User: The target is a CENP-V/GFA domain-containing protein from Pseudomonadota.

Target sequence: MAESRTVARCTCGEVELEMTGHPILSAACHCDDCQAGSEQLERLPNAPKILDSAGGTAYLLYRKDRVRCPRGDEHLSDHKLKSTSPTSRVVASCCNTFMYLDFQRGHWLSMSRDRFVEDDWPLQVRIQTRFKPEGSTLPDDAPSYSAYPFKLIGKLVAARIAMLFQR

Starting binder sequence: LHHLIRQLRFHQRVRRILRRILRRNQRIYRRLKREGASKKAIDRAHILVKITKLLIDFAELEIDQYQRQIKAWLARHN

A model of the two together, with the target as the first chain:
Amino acid sequence: MAESRTVARCTCGEVELEMTGHPILSAACHCDDCQAGSEQLERLPNAPKILDSAGGTAYLLYRKDRVRCPRGDEHLSDHKLKSTSPTSRVVASCCNTFMYLDFQRGHWLSMSRDRFVEDDWPLQVRIQTRFKPEGSTLPDDAPSYSAYPFKLIGKLVAARIAMLFQR
Amino acid sequence: LHHLIRQLRFHQRVRRILRRILRRNQRIYRRLKREGASKKAIDRAHILVKITKLLIDFAELEIDQYQRQIKAWLARHN
Repeated sequence: MAESRTVARCTCGEVELEMTGHPILSAACHCDDCQAGSEQLERLPNAPKILDSAGGTAYLLYRKDRVRCPRGDEHLSDHKLKSTSPTSRVVASCCNTFMYLDFQRGHWLSMSRDRFVEDDWPLQVRIQTRFKPEGSTLPDDAPSYSAYPFKLIGKLVAARIAMLFQR
Repeated sequence: LHHLIRQLRFHQRVRRILRRILRRNQRIYRRLKREGASKKAIDRAHILVKITKLLIDFAELEIDQYQRQIKAWLARHN
């Protein structure tokens, strides 16, 4: 009956994102693309830190139809590692704050966990940990997987099915 | 090295199987639309197409990642 509502904001407050319902998954990705992309965005003027000590970026995954931008969408800009990349890293250009990943072919957005006003969702998995920086230590806060675990794929499939019933 | 190649071959096999399934599911979906089948039947066939595409996307991501790791390993070890 009552759906939960969750808010994420850029660091200066000009951009607000609103999510309804529960996230599909709470995950940190350590892949080389996430490391390279997060490093690139961290180099923007006054950008907040994104990567943790093990090269991870923490996300809350939400269905695309459960995310709205009620305020400040004119500040959102796309960044890609390559012009042909299917993934956009969406930044609030007002303060150069990383907000979310948009995988073109996917039905979800990977919201930057650091932007959530309230953070009640424990980290469930760390993925692609085979790419962690040499000499770094993975935090012992969630199960770690060197690749994409079947649980993650299963949750994304379930979310896709749920979207069709909620038309 | 051997582990990386084995994983690459596994995901390539998975992708090949999924592509065959996708072609079958797409044919079924298109046929049902042409024949004016029930909305329920058409929607169910459409779900299967979309799920199969998602599974292929994950297989392709794993293939790309293992290929890059193999390239990096070979560059380090001549």

Reply: All structures and outcomes here are computed predictions rather than measurements, so real binding may differ.

User: The first trial is L61V, in the binder's second helix, where Leu61 rests against the target's Tyr148. What happens?

Reply: The variant ranks far lower, and no reliable pose emerges for it. Valine is shorter than leucine and less favorable in a helix, which this design may be unable to absorb. The starting sequence remains the baseline, the best design so far.

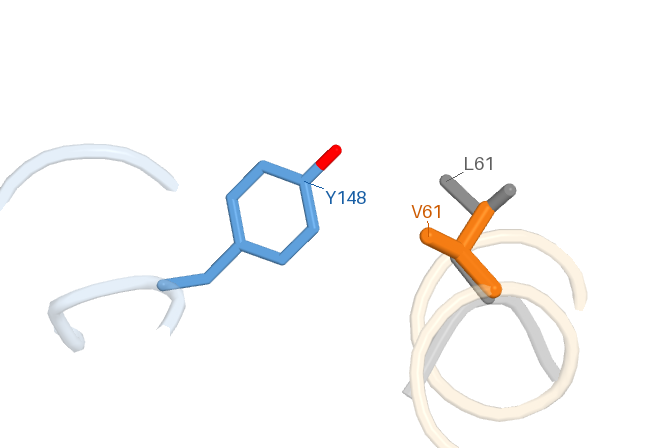
L61V beside the target's Tyr148, with the old side chain in gray, the new one in orange and the target in blue. These views use one predicted model apiece and draw its polar contacts as dashes; the text counts only contacts that most of the models share.

User: The binder's Glu62 forms a salt bridge with the target's Arg130, and both touches Tyr148 and hydrogen bonds to its backbone. What does E62G do?

Reply: It is predicted to bind far worse, so the baseline stays. The binder can no longer be placed with confidence. Glycine removes the side chain behind all those contacts and probably loosens the helix too.

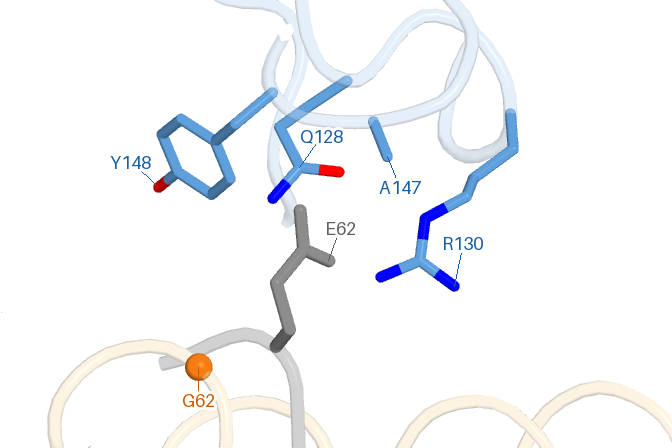
E62G with the target's Gln128, Arg130, Ala147 and Tyr148.

User: How about I47L? Ile47 lies earlier in the same binder helix, against the target's Leu164.

Reply: The ranking is essentially unchanged, and Ile47 is kept. Leucine only grazes the target's Arg160, Ile161 and Leu164. The two side chains are alike in size and hydrophobicity, which may be why the exchange matters little.

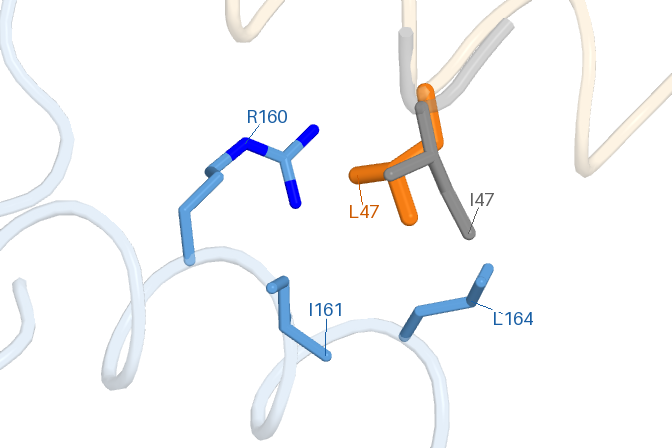
I47L with the target's Arg160, Ile161 and Leu164.

User: The binder's Leu54 sits among the target's His107, Trp108, Leu156 and Val157. How does L54F fare?

Reply: It scores far below the baseline and is dropped. The pose is too uncertain to show new contacts, but a plausible reading is that the rigid ring is too bulky for the space between the target's Trp108 and the helix carrying Leu156.

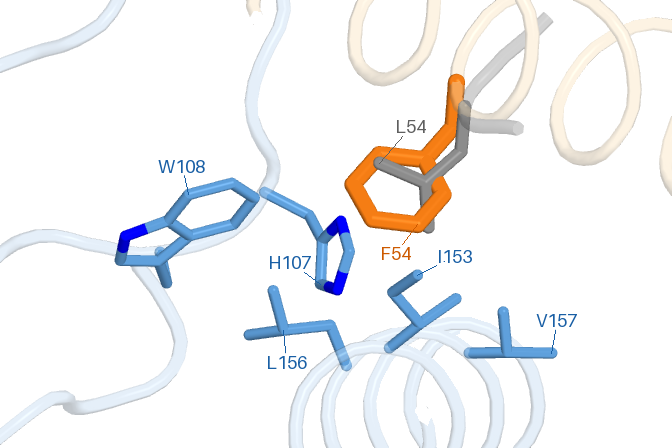
L54F among the target's His107, Trp108, Ile153, Leu156 and Val157.

User: The binder's Gln65 touches the target's Phe131. What comes of Q65Y?

Reply: The modelled interaction gets stronger, and this becomes the baseline. Tyr65 lies against both Arg130 and Phe131 of the target, and its ring probably offers them a broader surface than glutamine does. The gain comes despite losses elsewhere: the binder's Phe58 leaves the target's Leu152, and Glu62 gives up its contact and hydrogen bond with the target's Tyr148.

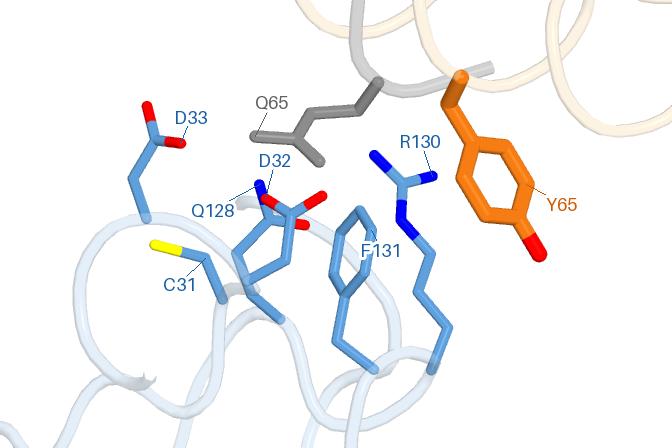
Q65Y with the target's Cys31, Asp32, Asp33, Gln128, Arg130 and Phe131.

User: That leaves the binder's Glu62 with just its salt bridge to the target's Arg130. What does E62G do on this baseline?

Reply: Again it ranks far lower and is set aside, with no dependable pose. Since the contacts with the target's Tyr148 are already gone, the likely cost is the salt bridge, the stability of the helix, or both.

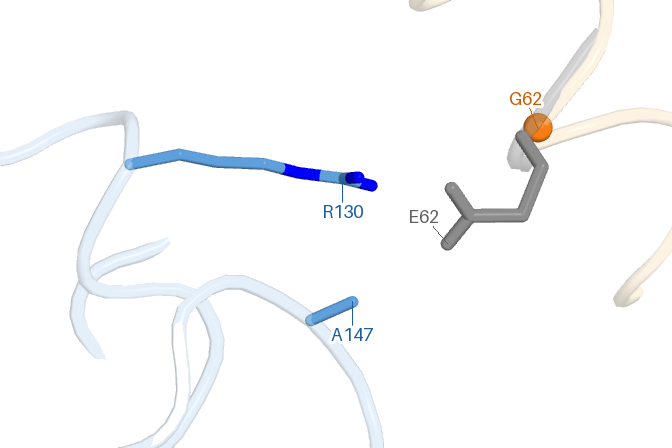
E62G laid onto the earlier design's pose, with the target's Arg130 and Ala147.

User: Farther along the helix, the binder's Arg68 makes a salt bridge with the target's Asp32. And R68A?

Reply: This replacement is predicted to weaken binding greatly, so Arg68 stays. The prediction does not settle on a placement. Alanine suits helices well, so the loss of the charge pair is the likelier cause.

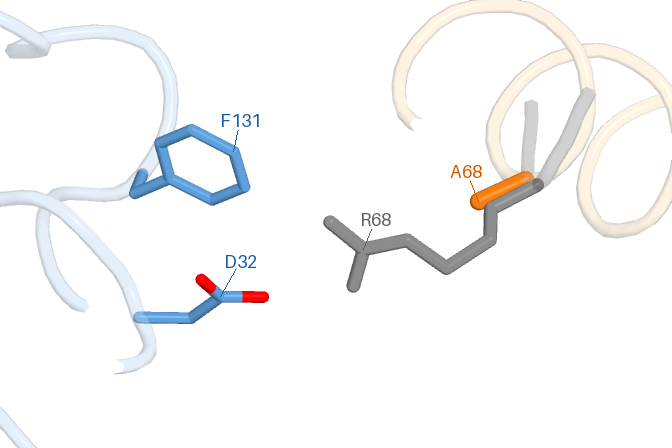
R68A laid onto the earlier design's pose, with the target's Asp32 and Phe131.

User: What about E62D, at the binder glutamate that pairs with the target's Arg130?

Reply: It is predicted to bind worse, and Glu62 is retained. Asp62 still forms the salt bridge, so the contacts alone don't explain the drop. Its shorter reach or lower helix preference may be responsible, while keeping the charge could be why it costs less than glycine.

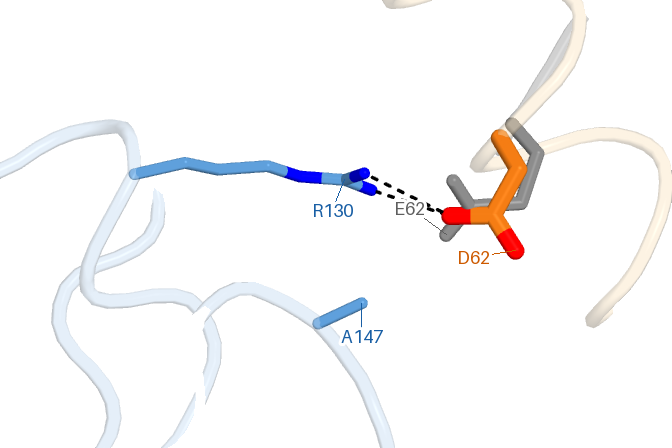
E62D with the target's Arg130 and Ala147.

User: The binder's Phe58 nestles against the target's Tyr148, Ile153 and Leu156. What is the effect of F58T?

Reply: The modelled interaction gets much weaker, and the baseline holds. There is no trustworthy pose to inspect, but a small, partly polar threonine presumably cannot cover this hydrophobic patch as the phenyl ring does.

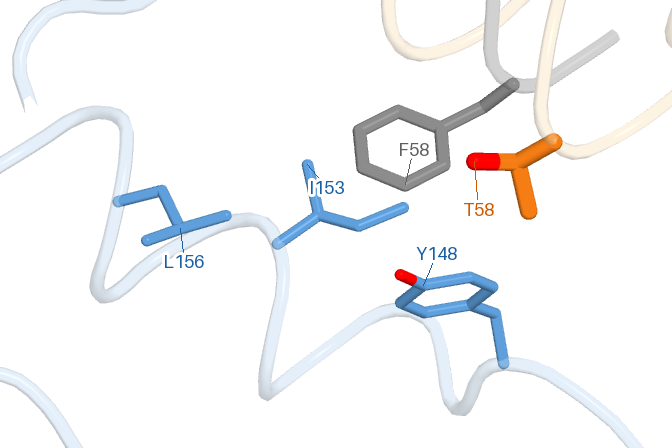
F58T with the target's Tyr148, Ile153 and Leu156.

User: In the baseline, the binder's Ile47 touches the target's Arg160 and Leu164. How does I47T compare?

Reply: It ranks far higher and joins Q65Y in the baseline. Thr47 touches the same target residues, so its own contacts don't account for the gain. Nearby, however, the binder's Lys50 is no longer close to the target's Arg160, which may ease repulsion between their positive charges. A smaller, more polar side chain may also suit this spot better than either isoleucine or leucine.

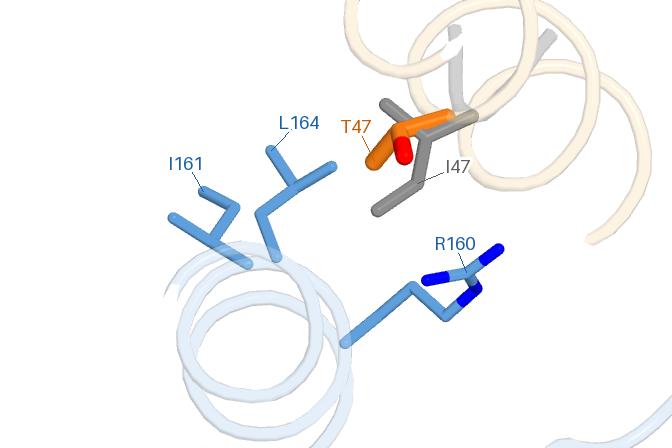
I47T with the target's Arg160, Ile161 and Leu164.

User: The binder's Leu54 now leans on the target's Trp108. What happens with L54N?

Reply: The variant scores below the baseline, so leucine stays. Asn54 hydrogen bonds to the backbone of the target's Arg105 but loses Trp108. The binder's Lys50 also comes into contact with the target's Arg160, and Thr47 parts from the target's Leu164. The hydrogen bond apparently fails to repay the lost packing. Taken with L54F, this suggests a need for a hydrophobic side chain of moderate size.

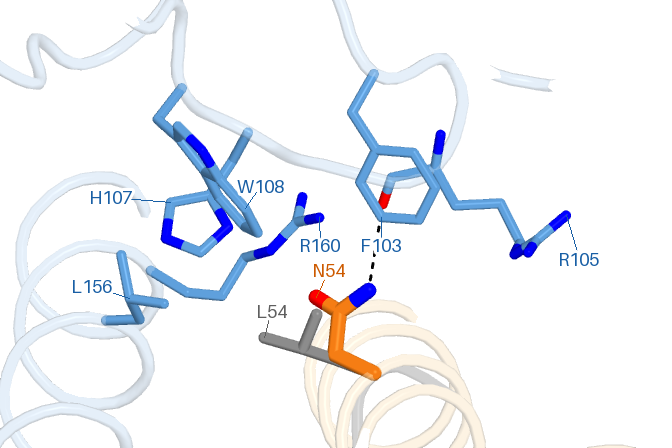
L54N with the target's Phe103, Arg105, His107, Trp108, Leu156 and Arg160.

User: Arg76, near the binder's C-terminus, has no consistent contact with the target. What does R76K do?

Reply: It scores about level with the baseline and is not carried forward. Lysine finds no lasting partner either, and exchanging positive residues away from the interface probably changes little that the target encounters.

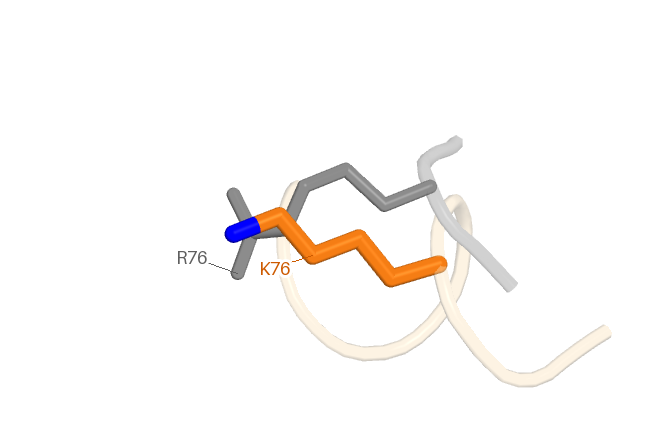
R76K, with no target residue close enough to be drawn.

User: The binder's Leu61 still rests against the target's Tyr148. How does L61V fare on the current baseline?

Reply: Here it is predicted to strengthen binding, and the baseline takes it up. Val61 keeps the contact with Tyr148, and the binder's Phe58 regains the target's Leu152. The same replacement ranks far lower in the starting design, so its effect depends on context. With Tyr65 and Thr47 present, the shorter side chain may let the helix settle more snugly, though the trials don't show whether one or both are needed.

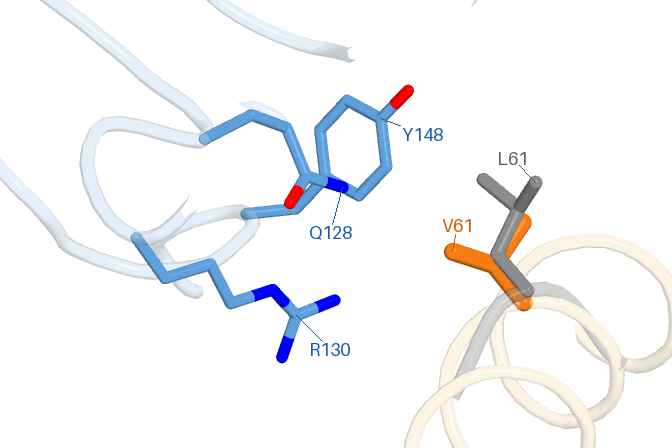
L61V with the target's Gln128, Arg130 and Tyr148.

User: The binder's Tyr65 lies against the target's Arg130 and Phe131. What about Y65D?

Reply: It is predicted to bind far worse, and Tyr65 remains. The binder's position becomes uncertain. Aspartate could in principle pair with an arginine, but it lacks the ring's broad surface, and its charge may be unwelcome near the target's Asp32.

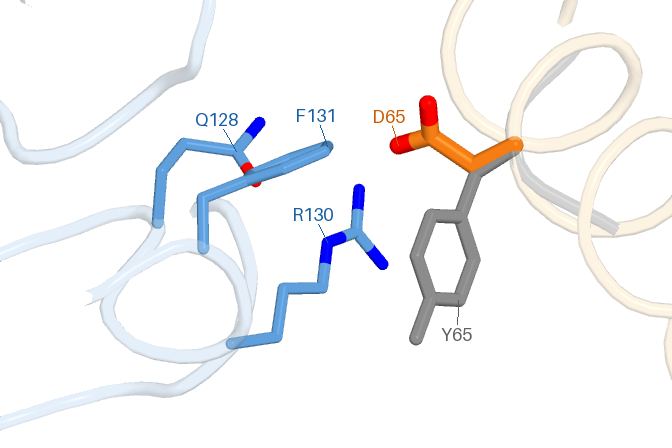
Y65D laid onto the earlier design's pose, with the target's Gln128, Arg130 and Phe131.

User: The binder's Asp57 forms a salt bridge with the target's Arg105. What follows from D57T?

Reply: The modelled interaction stays about the same, so the baseline keeps Asp57. Thr57 hydrogen bonds to the target's Arg105 and touches Phe103, while the binder's Phe58 loses the target's Leu152. These gains and losses may roughly cancel.

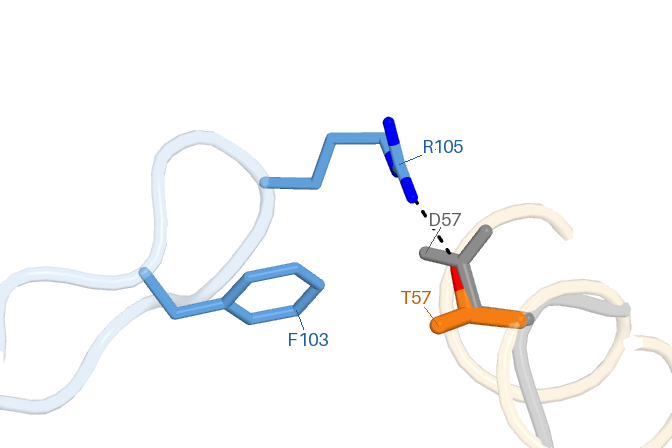
D57T with the target's Phe103 and Arg105.

User: Which design is best overall, and what does this target want from a binder?

Reply: The best is I47T/L61V/Q65Y, which ranks far higher than the start and has a confidently predicted interface.

Its sequence: LHHLIRQLRFHQRVRRILRRILRRNQRIYRRLKREGASKKAIDRAHTLVKITKLLIDFAEVEIDYYQRQIKAWLARHN

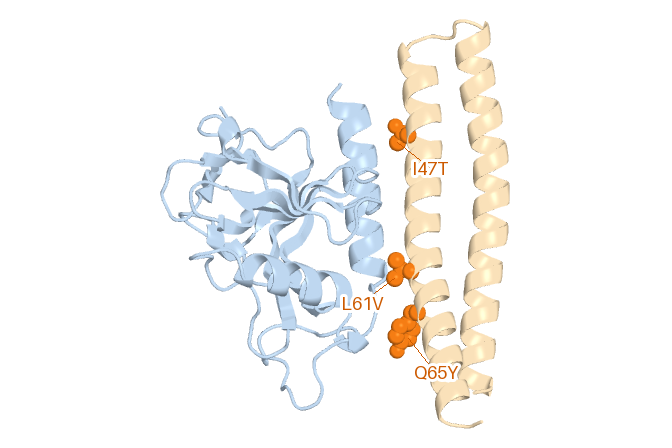
The whole final complex, with the target in pale blue, the binder in pale orange and the side chains that differ from the start as orange spheres.

The predictions favor a binder that presents one face of its second helix, with a hydrophobic center. That means a medium-sized Leu54 against the target's Trp108, and a large, nonpolar Phe58 against the target's Tyr148, Leu152, Ile153 and Leu156. The binder's Ile51 and Arg44 also make contact, but no trial tests them. At binder position 65, an aromatic ring is favored beside the target's Arg130 and Phe131, and at 47, small, polar threonine does best of those tried. Valine is preferred at 61 only in the design that already has Thr47 and Tyr65.

The predictions also favor matched charges, with the binder's Glu62 reaching the target's Arg130 and the binder's Arg68 meeting the target's Asp32. Binder position 57 accepts aspartate or threonine opposite the target's Arg105, and 76 takes arginine or lysine. The changes to avoid in the binder, by these predictions, are a bulky ring or a polar side chain at 54, a small polar one at 58, aspartate at 65, shortening or removing the acid at 62, and losing the arginine at 68.